Substitutions in a minibinder against a PTS EIIB domain

Target, a PTS EIIB type-2 domain-containing protein from Lactobacillales: MKLAAVCSTGLGSSFMVDMNIQEILKDLGVDDQVESTHMDMGSANQQSADQFFVGKDLADAAKDRFGNHVTVLDSIIDKNELKTKVTQYLKSQQII

Starting binder, 73 residues: GEEIELTEEQFEDMELGMRFLAVRYFASEGRPYREDPEDEREFLRWFRRNFPRLYRRHRRELRAYFRQKRARR

The two are predicted to dock like this:
């Protein structure tokens, strides 16, 4: 399973979100089953990941391109929100 | 190569990622990130060494970010 954070430049907020996801996966003990990456919106396609994490600014574009495989973060700097939404997704996929 | 200019939104987004990494790097070295040209050059050397593929892929954006950051000082 592969999660991806997406932002407009690929080195900005998606880099931060990706590294925070990696820490969450390690803390949950599933980092051997689930990998995380980051990319710019222009590089991403439906085969790039199983679920895409985006801020509100890209939410509509991401939903148009990836449909149901999008988690929108209300605050990309809120690590508690991120942990909650990653955990919820992994439970929905029966990983945890 | 050709220089680019980040929009305001792109610059702010880049700042989140670059500051996130730089603060973590300097903390691992036991120092605060001062955000002056000397620390920025040290950060870029570290970034190129540790993320060489990302550095090559995004070097225009990185140059633009630090150029624009310097102009705002």
């Amino acid at each position: 399973m592969k999660l991806a954070a997406v932002c407009s430049t690929g080195l900005g907020s998606s880099f931060m979100v990706d590294m925070n996801i990696q820490e969450i996966l390690k803390d949950l003990g599933v980092d051997d089953q689930v990998e995380s990456t980051h990319m710019d919106m222009g590089s991403a396609n439906q085969q790039s990941a199983d679920q895409f994490f985006v801020g509100k600014d890209l939410a509509d574009a991401a939903k148009d391109r990836f449909g149901n495989h999008v988690t929108v973060l209300d605050s990309i700097i809120d690590k508690n929100e991120l942990k909650t939404k990653v955990t919820q997704y992994l439970k929905s996929q029966q990983i945890i | 190569g050709e220089e680019i200019e980040l929009t305001e939104e792109q610059f702010e987004d880049m700042e989140l990622g670059m500051r996130f990494l730089a603060v973590r790097y300097f903390a691992s070295e036991g120092r605060p990130y001062r955000e002056d040209p000397e620390d920025e050059r040290e950060f870029l050397r570290w970034f190129r060494r540790n993320f060489p593929r990302l550095y090559r892929r995004h070097r225009r954006e990185l140059r633009a970010y630090f150029r624009q950051k310097r102009a705002r000082r």

The target site comprises a loop from S8 to G12, a helix carrying S13, F15, M16, M19, N20 and E23, strand residues around H38, and I77 and K79. All structures and outcomes here are computed, so real binding may differ. Substitutions are always in the binder.

L21F enlarges a helix 1 leucine that rests on the target's F15 and M19. Predicted binding goes down. The model cannot place the variant reliably, perhaps because the ring is too bulky here.

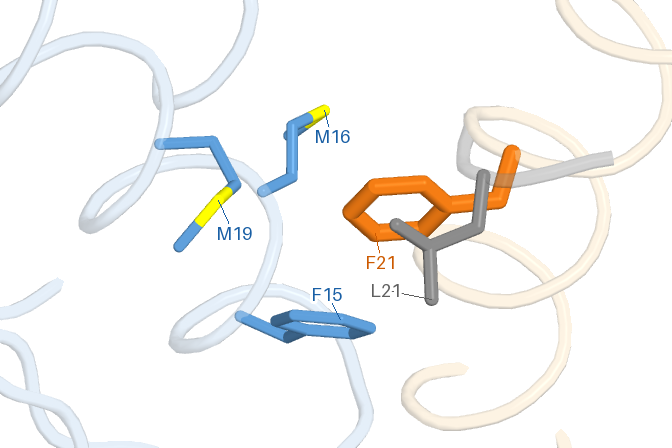
L21F beside target F15, M16 and M19, with the old side chain gray, the new one orange and target residues blue. Only one of the repeated predictions is pictured each time, with dashes for its possible hydrogen bonds; the text goes by what most predictions agree on, which may be fewer bonds.

F51Y adds a hydroxyl to a loop residue lying against target F15. The binding outlook is likely neutral. The tyrosine keeps that contact, so the hydroxyl seems to add little.

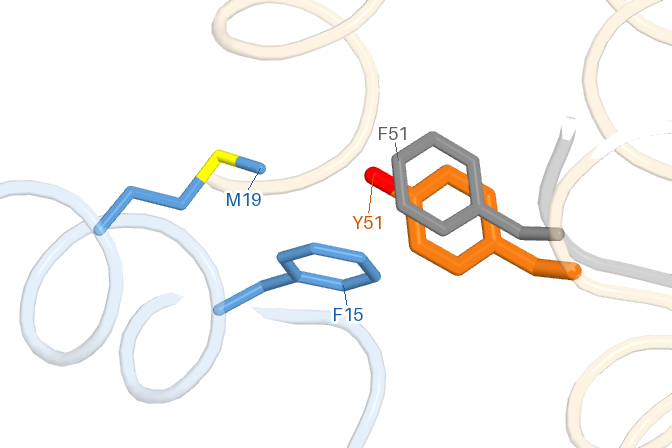
F51Y with target F15 and M19.

D13E lengthens an aspartate that touches target C7 and G12 and hydrogen-bonds to S13, while L62Y replaces a leucine on target L11. Predicted affinity is diminished versus the running best. No dependable pose emerges, and either substitution could be responsible.

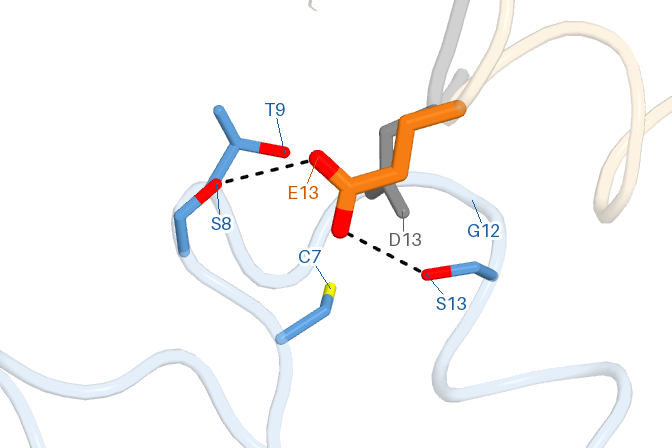
D13E with target C7, S8, T9, G12 and S13.

D13T changes the same aspartate alone. According to the prediction, this variant binds worse than the running best. Its placement is uncertain; a neutral, branched side chain probably cannot reproduce the carboxylate's hydrogen bonds.

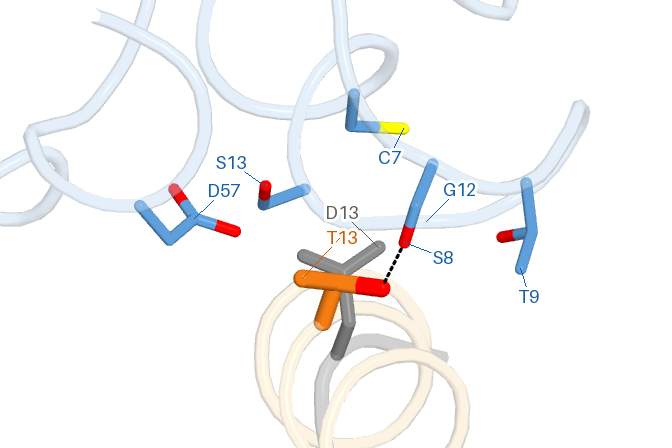
D13T with target C7, S8, T9, G12, S13 and D57.

L21V shrinks the leucine on target F15 and M19, and L54Y replaces a helix 3 leucine on target L11 and F15. The pair yields a binder predicted to grip more firmly, and both are carried forward. Each position keeps its partners, and Y54 adds a hydrogen bond to the target's L11 backbone. Helix 1 contacts also shift: binder E9 engages target S8 and T9, while D13 loses target C7. The new bonds may help, but neither substitution can be credited alone.

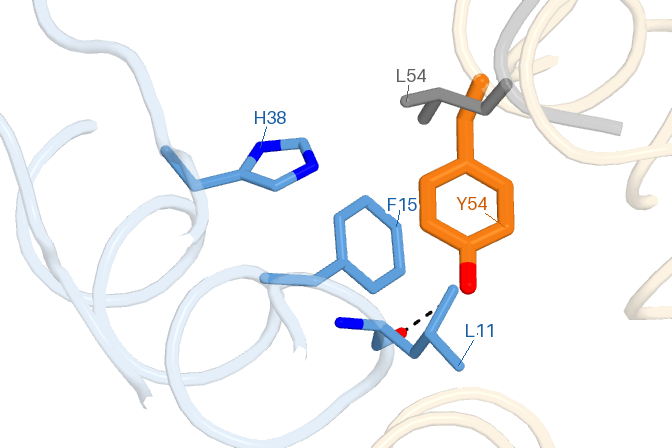
L54Y with target L11, F15 and H38.

G17M puts a side chain on a helix 1 glycine that only grazes target G12. This binder is expected to bind more tightly and becomes the running best. M17 lies against target G12, F15 and M16, probably filling a hydrophobic gap. Binder R57 and H58 gain hydrogen bonds to target H38, though some helix 1 packing is lost.

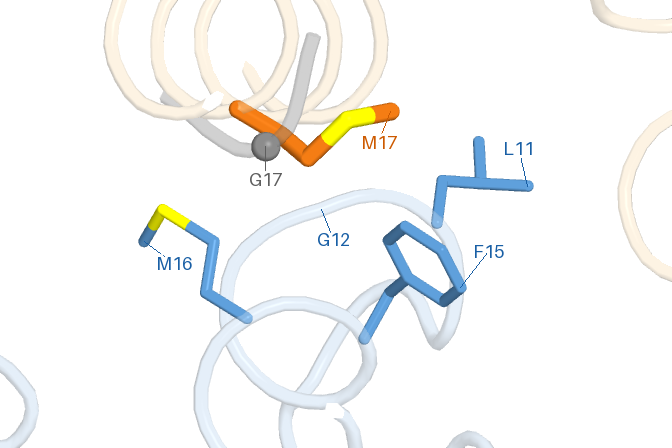
G17M with target L11, G12, F15 and M16.

F20Y adds a hydroxyl to a helix 1 ring now touching target M16 and I77. Predicted binding goes up, and the substitution stays. Y20 keeps both contacts, reaches target M19 and hydrogen-bonds to target N20. Tyrosine seems suited to a spot where nonpolar surface meets a polar amide.

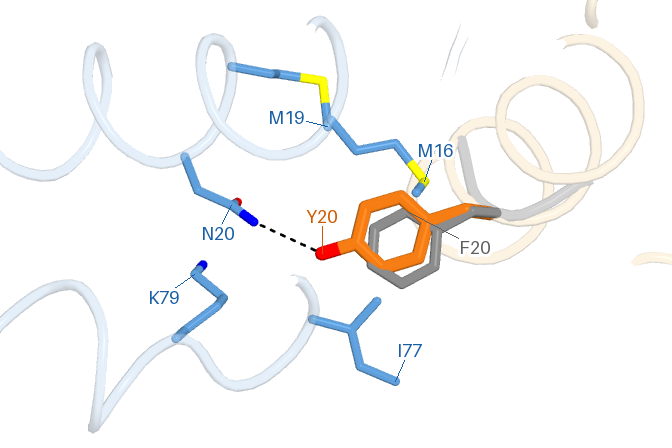
F20Y with target M16, M19, N20, I77 and K79.

E9F replaces a glutamate that hydrogen-bonds to target S8 and touches T9. Y54I replaces the tyrosine bonded to the target's L11 backbone and packed against L11, F15 and H38. The binding outlook is likely strongly negative. The model finds no convincing pose. Neither new side chain can make its predecessor's hydrogen bond, though their shares of the loss are unknown.

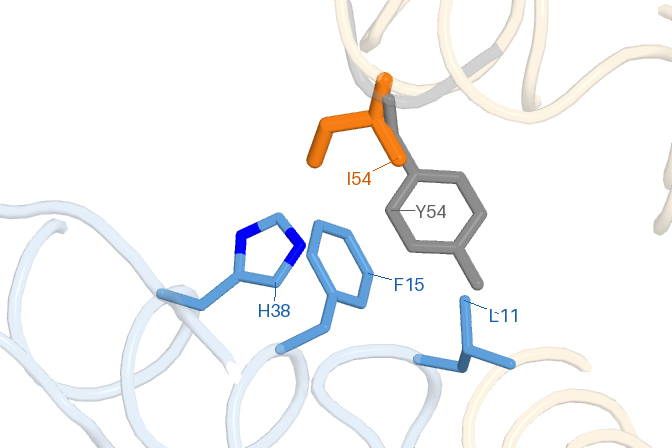
Y54I, overlaid on the earlier design's pose, with target L11, F15 and H38.

R57Q and H58M alter helix 3 neighbors: the arginine bonds to the target's H38 backbone, and the histidine bonds to H38 and touches L11. Predicted affinity is greatly diminished versus the running best. The complex cannot be modelled with confidence. Disrupting both links to H38 together is a plausible cause.

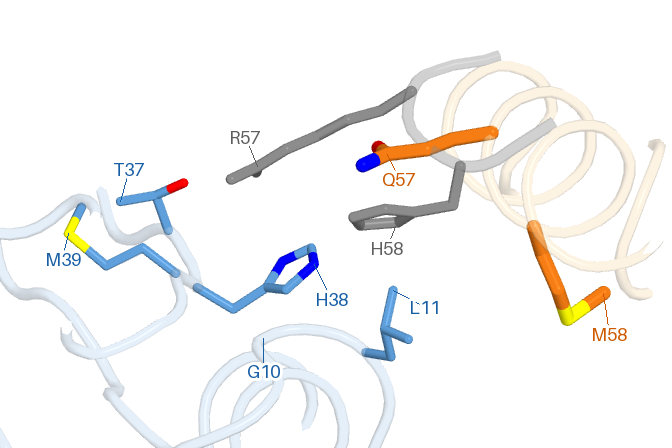
R57Q and H58M, overlaid on the earlier design's pose, with target G10, L11, T37, H38 and M39.

E61Y replaces a helix 3 glutamate that touches target L11. According to the prediction, the variant binds about as well as the running best, which stays unchanged. The tyrosine also touches L11, suggesting that this contact needs no particular charge.

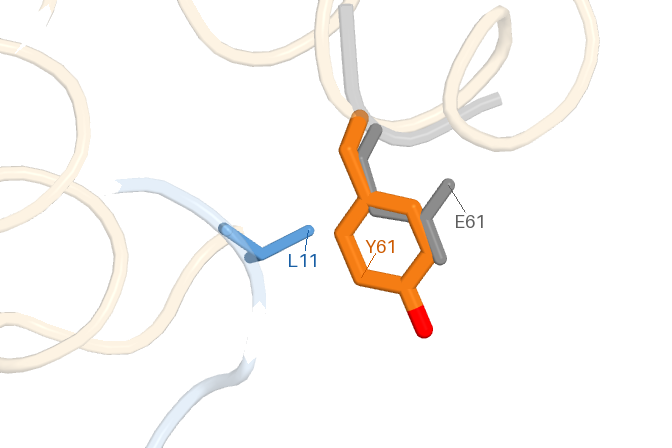
E61Y with target L11.

L16F enlarges a helix 1 leucine on target M16, and R57M replaces the arginine bonded to the target's H38 backbone. The pair yields a binder predicted to grip about as firmly, and is not kept. F16 stays on target M16, while M57 trades the hydrogen bond for packing against H38. That bond appears dispensable, unless the two substitutions offset each other.

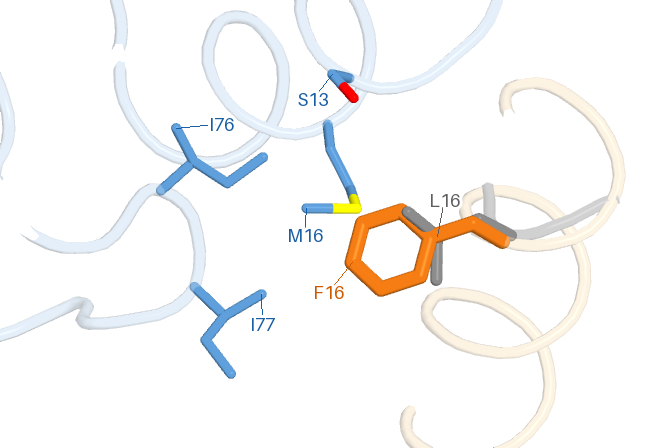
L16F with target S13, M16, I76 and I77.

D13K reverses the charge of the aspartate, which now hydrogen-bonds to target T9 and S13 and to the backbone of G12 and S13. This binder is expected to bind far less tightly. No reliable pose is found. A long, positive side chain probably clashes with a loop whose hydroxyls and backbone NH groups suit a compact anion.

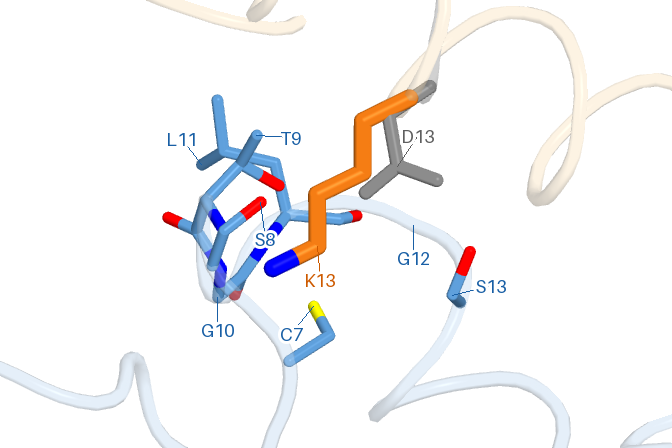
D13K, overlaid on the earlier design's pose, with target residues C7 through S13.

Y20V shrinks the tyrosine that contacts target M16, M19, N20 and I77, and F47A trims a helix 2 ring resting on target F15. Predicted binding goes down sharply. V20 retains only target M16 and I77, A47 makes no lasting contact, and neighboring packing rearranges, with binder M17 leaving target M16. Removing two rings likely leaves the hydrophobic surface poorly covered, although their effects cannot be separated.

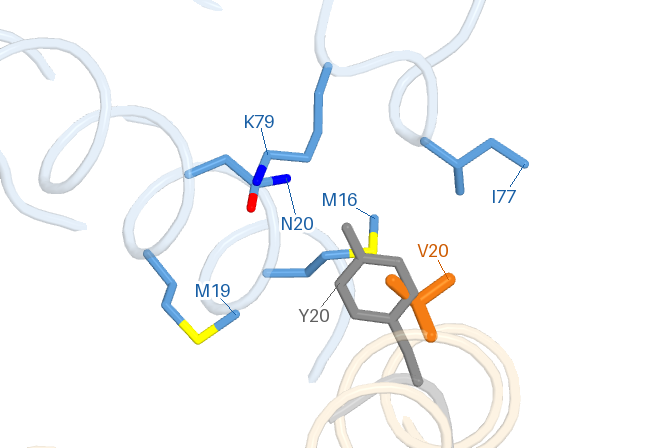
Y20V with target M16, M19, N20, I77 and K79.

D13N turns the carboxylate bonded to target T9, G12 and S13 into an amide. The binding outlook is likely strongly negative. The model cannot settle on a pose. Asparagine is nearly the same size, so the negative charge, or having two accepting oxygens, appears to matter.

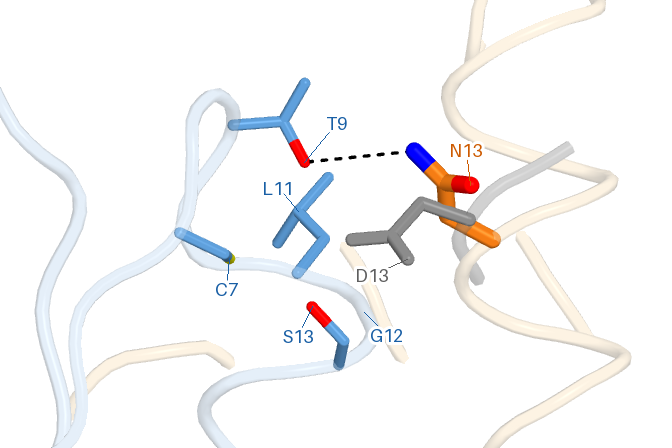
D13N with target C7, T9, L11, G12 and S13.

E9K reverses the charge of the glutamate at target S8 and T9. R24E reverses that of a helix 1 arginine that touches target M19, bonds to N20 and forms a salt bridge with E23, close to the like-charged K79. Predicted affinity is diminished versus the running best. K9 keeps target T9 but loses the S8 bond, and E24 pairs only with target K79. The new salt bridge apparently does not make up for the combined losses.

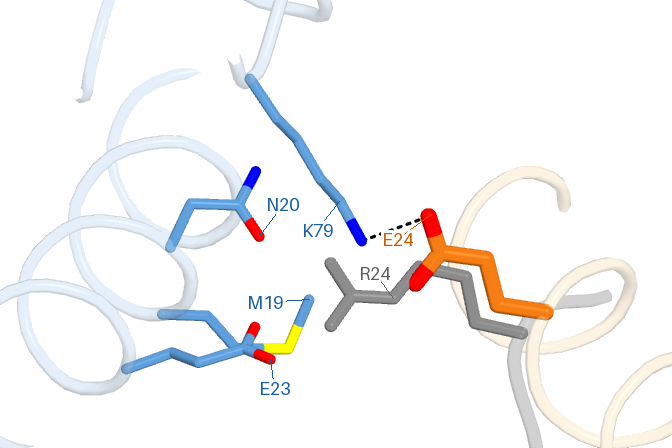
R24E with target M19, N20, E23 and K79.

F51K replaces the loop ring now on target F15 and M19, and H58Y replaces the histidine at target L11 and H38. According to the prediction, the variant binds worse than the running best. K51 keeps both partners, but Y58 retains only target L11, and binder Y54 and R57 also lose target H38. Either that separation or a charge beside nonpolar residues could explain the decline.

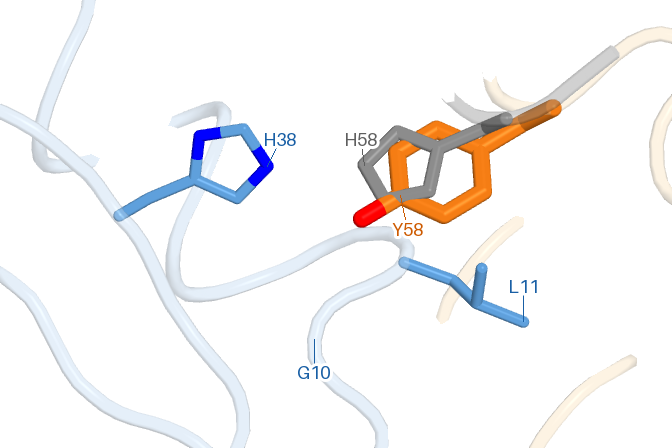
H58Y with target G10, L11 and H38.

The best design overall carries G17M, F20Y, L21V and L54Y. It is predicted to bind far better than the start, with a confidently modelled interface.

Final binder: GEEIELTEEQFEDMELMMRYVAVRYFASEGRPYREDPEDEREFLRWFRRNFPRYYRRHRRELRAYFRQKRARR

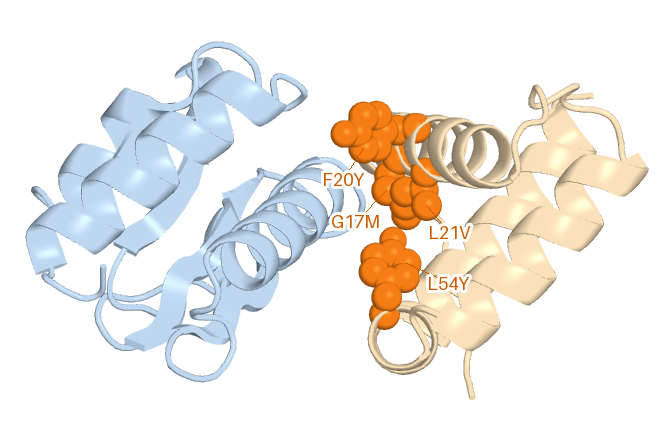
The final complex, with the target pale blue, the binder pale orange and the side chains that differ from the start as orange spheres.

The predictions favor a binder with aspartate at position 13, accepting hydrogen bonds from target T9, G12 and S13; threonine, lysine and asparagine each fare worse there. Against the hydrophobic surface of target F15, M16 and M19, they favor methionine at 17 and a tyrosine at 20 that also reaches target N20. Valine at 21 and tyrosine at 54, which bonds to the target's L11 backbone, are favored as a pair.

Binder E9, R24, F47 and H58 look worth keeping, as does an aromatic ring at 51, although the evidence comes from paired substitutions. Position 61 tolerates tyrosine, and 16 and 57 tolerate phenylalanine and methionine together. The predictions argue against phenylalanine at 21, stripping the rings from 20 and 47 together, reversing the charges at 9 and 24 together, and giving up both hydrogen bonds to target H38.